# Substitutions in a minibinder against a HipA N-terminal subdomain protein

The target is a HipA N-terminal subdomain 1 domain-containing protein from Saprospirales.

Target sequence: MFNKLIDRFQVFFKSEDREVDLSTPVDSIAEFDLTYQHLIIGTLQHQDGQWSFAYSEAFKNQNQIKAIVDFPDKDKVYQSSMLFPFFSSRIPSLQRLKIQKAIPENFTMDEVGLLKMFGKQSITNPYQLVSS

Starting minibinder: PSLAELLVELARAARALTEDGLEEGRVRAVDDILEQIERIATPEQRQHVAEFFREVDALFAKADELGEPPAYENEIKVVLRPIFEKLIERLNQ

All structures and outcomes below come from a structural model and are predictions that no experiment has checked.

## The region around target R96 and I123

Step 1 makes two substitutions in the binder, E23->D and L66->V. In the starting design, the first baseline, loop residue E23 forms a salt bridge with target R96, and L66 in helix 3 rests against target I123. The variant ranks worse. V66 keeps the I123 contact and adds target Q121, but D23 loses the salt bridge and only grazes target F13. Aspartate may be too short to reach the arginine, although either substitution could be responsible.

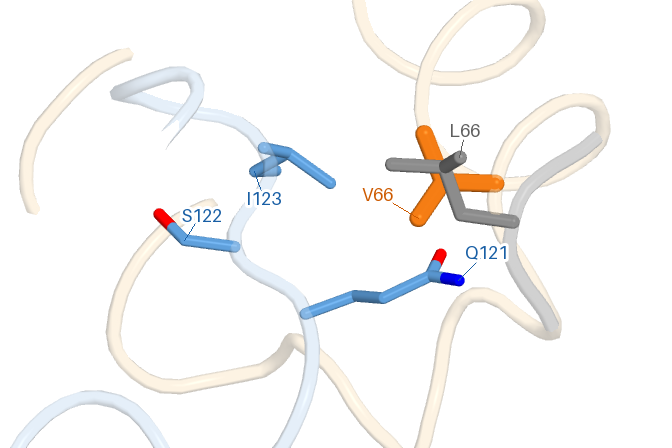
L66->V near target Q121, S122 and I123, with the old side chain in gray, the new one in orange and target residues in blue. These views use one predicted model apiece and draw its polar contacts as dashes; a bond that most other predictions lack is treated as absent in the text.

Step 2 combines L22->T with A63->T. Loop residue L22 lies against target F9 and F12 and hydrogen-bonds through its backbone to target R96, while A63 in helix 3 just brushes target I123. The modelled interaction gets weaker. The variant has no reliable placement on the target, so its contacts cannot be read. A small polar threonine is plausibly a poor partner for two phenylalanines, but its effect is not separated from that of T63.

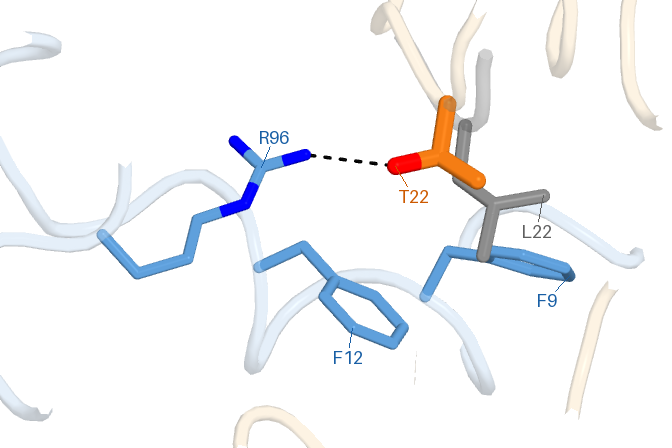
L22->T with target F9, F12 and R96.

Step 3 introduces A71->F and Y72->F in helix 4. A71 makes only marginal contact with target R90, P92 and I99, and Y72 leans on target I123. This pair ranks better and becomes the baseline. F71 reaches target I99 and F118, while F72 retains I123 without the tyrosine hydroxyl. The larger side chain at 71 probably covers hydrophobic surface that alanine leaves open, though the gain can be assigned only to the pair.

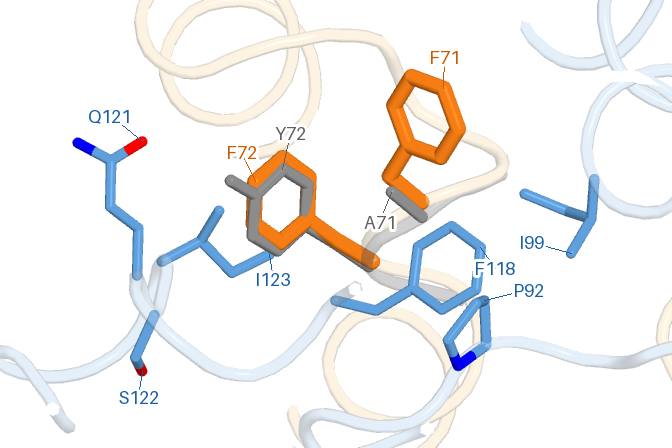
A71->F and Y72->F among target P92, I99, F118, Q121, S122 and I123.

Step 4 pairs K62->G in helix 3 with I76->L in helix 4. K62 lies along target I123, and I76 lightly touches target F12 and I123. The modelled interaction becomes much weaker. G62 makes no lasting contact, L76 meets target F9, and the binder shifts on the target. Some new contacts form, but binder L22 loses its hydrogen bond to target R96, and binder L66 and P70 leave target I123 and V11, respectively. Glycine may loosen helix 3, and the differently branched leucine may contribute to the shift.

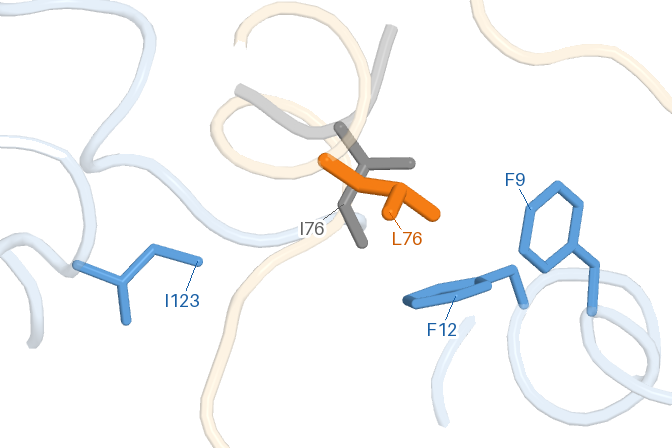
I76->L with target F9, F12 and I123.

## The target's N-terminal helix and the adjoining binder loop

Step 5 alters helix 2 with E24->R and R28->F. E24 sits against target F13, and R28 against target I6. The design ranks below the baseline. Both contacts survive, and R24 even adds hydrogen bonds to target Q10 and the backbone of F13. The contacts do not explain the decline, which shows that extra hydrogen bonds need not improve a design.

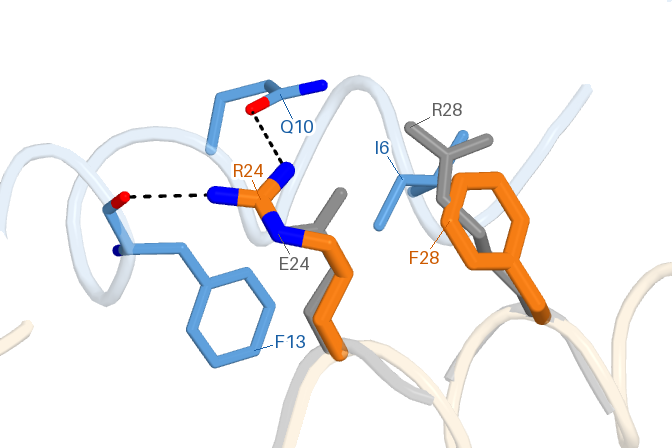
E24->R and R28->F beside target I6, Q10 and F13.

Step 6 is a single substitution in helix 3, F60->M, where the phenylalanine contacts target R8, F9 and F12. The modelled interaction gets stronger, and M60 is carried forward. Methionine keeps F9 and F12 but gives up R8. Nearby, binder V56 gains target F9 and binder I76 gains target F12, while binder L22 loses F9 and binder P70 loses F12. A flexible side chain probably fits between the target's aromatic rings more easily than another rigid ring, letting its neighbours settle differently.

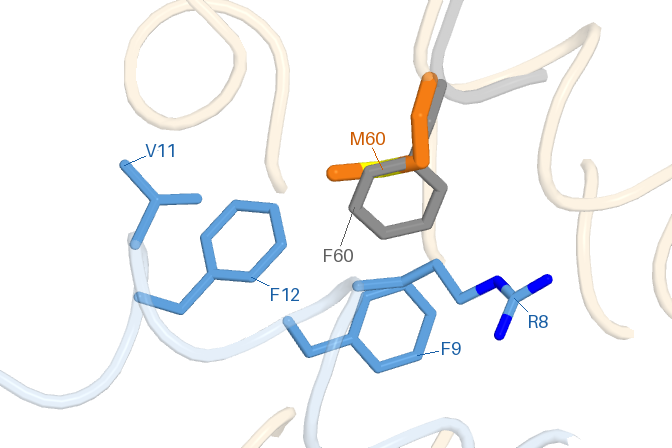
F60->M facing target R8, F9, V11 and F12.

Step 7 brings together E23->T and V49->L. E23 supplies a salt bridge to target R96, whereas V49 in helix 3 has no persistent contact with the target. The result ranks worse. T23 only skims target F13, and L49 stays off the interface, although binder L34 and F84 gain contact with target L5 and binder L22 regains target F9. As in step 1, replacing E23 removes the salt bridge, which is the likeliest cost.

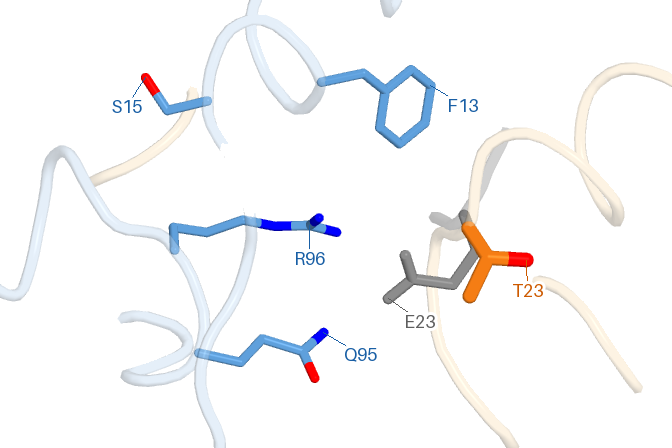
E23->T near target F13, S15, Q95 and R96.

Step 8 tests D20->G and L22->I. D20 in helix 1 does not engage the target, and L22 now contacts target F12 while keeping its backbone hydrogen bond to target R96. The ranking is essentially unchanged, so the baseline stays. G20 makes no regular contact either, and I22 preserves both interactions and adds target F9. Isoleucine appears to be an adequate hydrophobic stand-in for leucine.

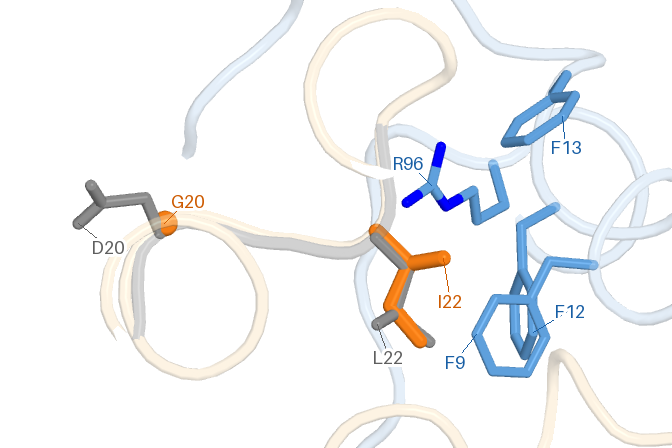
L22->I and D20->G with target F9, F12, F13 and R96.

Step 9 again makes L22->I, replacing the leucine that contacts target F12 and R96, this time with D64->Y. D64 in helix 3 has no consistent partner on the target. The modelled interaction is about as strong as before, and neither substitution is kept. I22 behaves as in step 8, and Y64 only brushes target V11. These small additions seem to leave the interface much as it was.

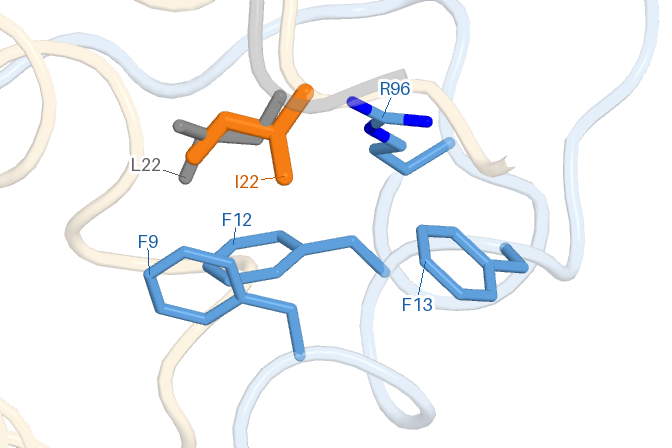
L22->I beside target F9, F12, F13 and R96.

Step 10 makes E24->K and D31->A in helix 2. E24 contacts target F13, while D31 sits against target K4 and L5 and hydrogen-bonds to the backbone of L5 and I6. The variant ranks far worse. K24 retains F13, but A31 keeps only the L5 contact. Among other changes, binder F52 and F53 lose target L5 and N3, respectively, and binder L22 loses its bond to target R96. Aspartate is well suited to capping the exposed backbone amides at the start of the target's helix, and alanine cannot do this. That is a likely cause, though K24 may share the blame.

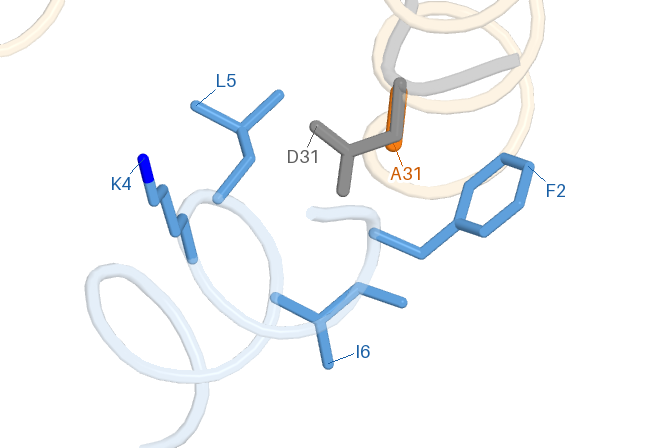
D31->A next to target F2, K4, L5 and I6.

## The binder's third and fourth helices

Step 11 makes only L66->K, at the leucine that rests on target I123. The modelled interaction weakens sharply. The model can no longer place the binder with confidence, so any explanation is tentative. A charged side chain probably suits this hydrophobic contact poorly.

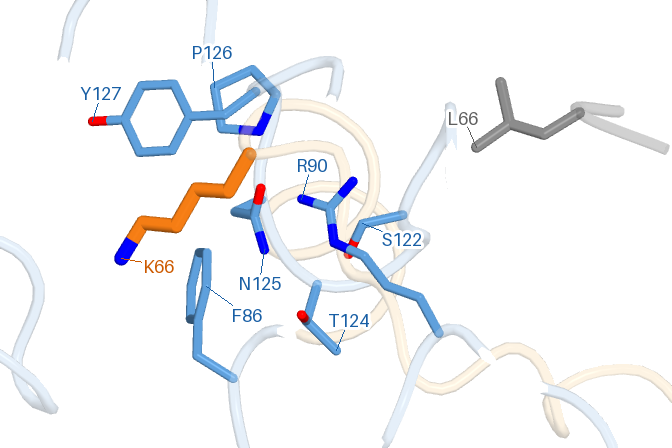
L66->K, with the variant laid onto the earlier design's pose, near target F86, R90, S122, T124, N125, P126 and Y127.

Step 12, E73->F, replaces a helix 4 glutamate that touches target F12 and forms a salt bridge with target R96. It ranks far below the baseline. Here too, no dependable arrangement of the complex emerges. Phenylalanine cannot supply the negative charge that pairs with R96, and its ring may be too bulky for the site.

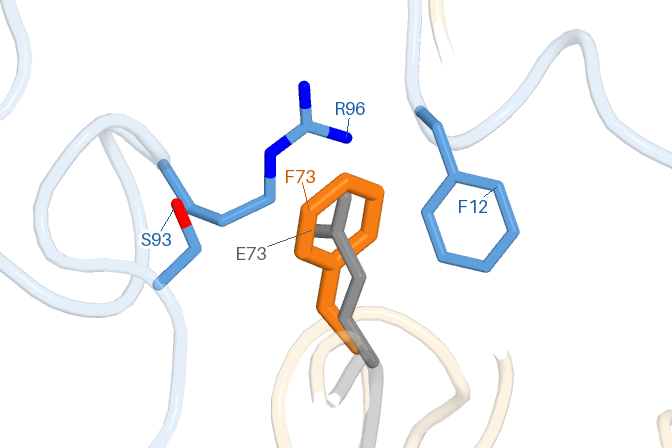
E73->F with target F12, S93 and R96.

Step 13 is E75->H, also in helix 4. E75 contacts target S89, S122, I123 and T124, with hydrogen bonds to S122, T124 and the backbone of I123. A much weaker modelled interaction results. H75 has no stable contact with the target, and despite a few gains elsewhere, binder L22 and E23 both lose target R96 and binder P69 loses target V11. Histidine apparently cannot reproduce the carboxylate's hydrogen bonds to this target loop, which may anchor the wider interface.

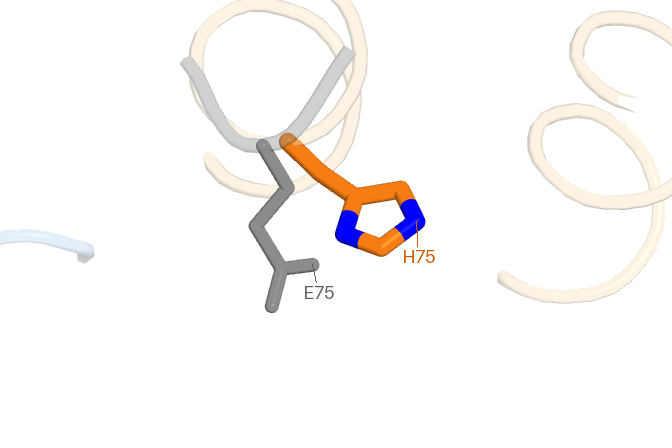
E75->H, with the old binder laid onto the new pose and no target residue close enough to be drawn.

Step 14 combines V49->L and D64->Y in helix 3, where neither original residue has a sustained contact with the target. The design ranks better, and both substitutions enter the baseline. L49 remains off the interface and Y64 only grazes target V11, but binder L34 and F84 gain contact with target L5. The same two contacts accompany L49 in step 7, suggesting that it adjusts the binder's internal packing. Neither substitution gives a gain with its earlier partner, and neither is tested alone, so their shares remain uncertain.

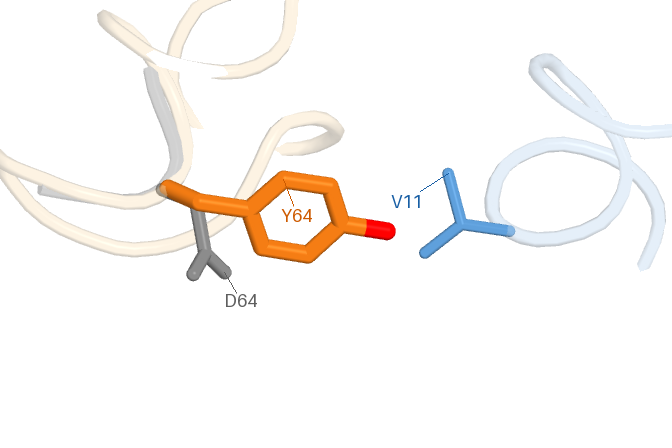
D64->Y beside target V11.

## The interface from target F13 to the S122 loop

Step 15 applies E24->F and A63->E. E24 lies against target F13, and A63 is at the fringe of target I123. The ranking falls steeply. F24 contacts target I6 as well as F13, and E63 remains marginal. Although a few other contacts appear, binder L22 and E23 lose target R96, and E23 also loses a hydrogen bond that it makes to target Q95 in the baseline. Either substitution might displace the binder enough to pull this loop away.

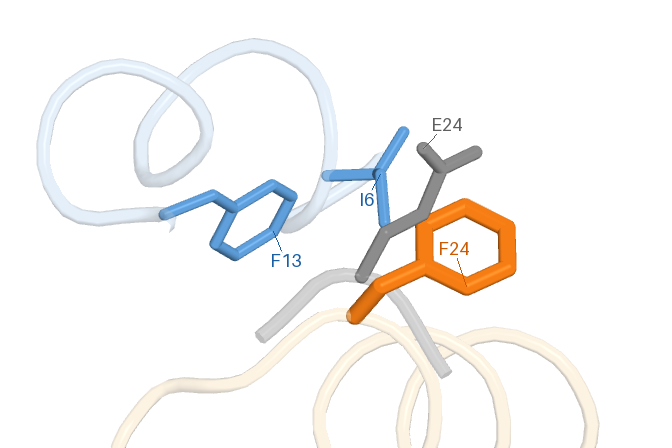
E24->F with target I6 and F13.

Step 16 joins K62->V with P69->L. K62 contacts target I123, and P69, at the start of helix 4, contacts target V11 and F12. The modelled interaction is far weaker. Both new residues keep those partners, yet binder E23 loses target Q95, binder F71 loses a contact with target K98, and binder I76 loses target F12. The local contacts offer little explanation. Proline may help set the start of helix 4, and valine, like glycine in step 4, is less favorable in a helix than lysine.

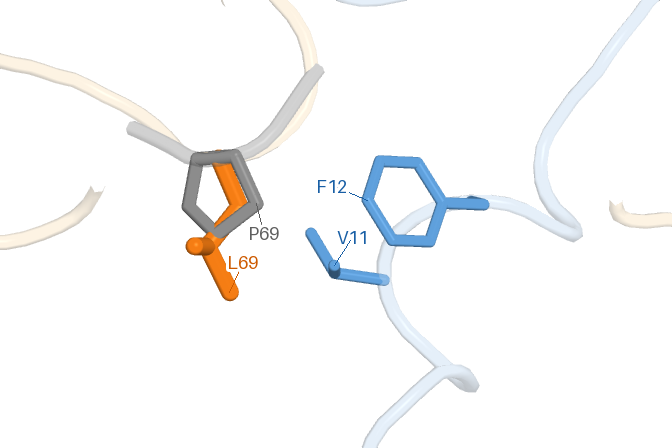
P69->L against target V11 and F12.

Step 17 makes F71->N and E75->D in helix 4. F71 contacts target K98, I99 and F118, and E75 holds the hydrogen-bond network with target S122, I123 and T124. This variant ranks much worse. N71 touches target P92 and F118 and bonds to the F118 backbone, but leaves K98 and I99. D75 still touches I123 and T124 but hydrogen-bonds only to S122, and the binder's loop again loses target Q95 and R96. Reduced hydrophobic cover and a shorter acidic side chain may both contribute.

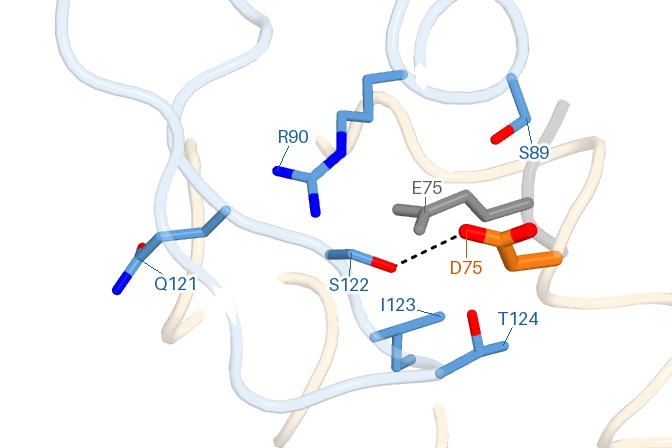
E75->D near target S89, R90, Q121, S122, I123 and T124.

## The complete interface

The best design is the baseline from step 14, carrying V49->L, F60->M, D64->Y, A71->F and Y72->F. It ranks far better than the starting design, and its interface is predicted with confidence.

Final minibinder: PSLAELLVELARAARALTEDGLEEGRVRAVDDILEQIERIATPEQRQHLAEFFREVDALMAKAYELGEPPFFENEIKVVLRPIFEKLIERLNQ

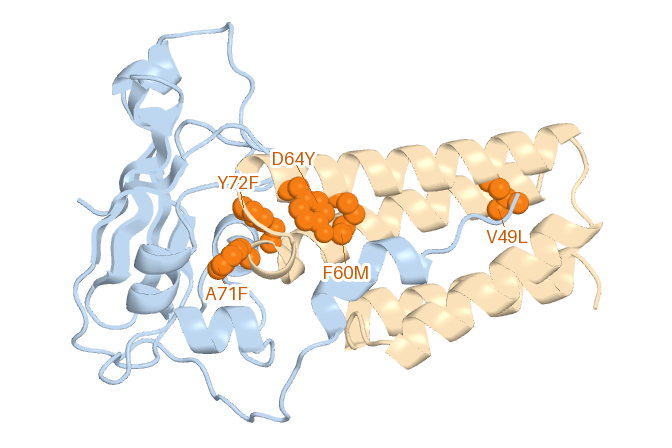
The whole final complex, with the target in pale blue, the binder in pale orange and the side chains that differ from the start as orange spheres.

The predictions favor a binder that covers the target's hydrophobic L5, I6, F9, F12 and F13 with nonpolar side chains. Binder V27, V30, L34, F52, F53, V56, I76, L80 and F84 provide much of this cover. Flexible methionine is preferred to phenylalanine at binder position 60, and leucine or isoleucine serves at 22. On the target's other patch, the favored design places F71 against I99 and F118, and F72, L66 and K62 against I123.

The favored polar contacts come largely from acidic binder residues of the right length. D31 caps the target's N-terminal helix, E23 and E73 pair with target R96, and E75 bonds to the target loop from S122 to T124. Binder D57 and E68 add salt bridges to target R8 and K98, though neither position is varied.

The clearest things to avoid, each tested alone, are lysine at binder position 66, phenylalanine at 73 and histidine at 75. Paired substitutions also argue, less directly, against shortening E23 or E75, removing the D31 carboxylate, placing small polar residues at 22 or 71, and replacing E24, K62, A63 or P69. In these predictions, new contacts do not make up for disrupting the interactions with target R96 or the S122 loop.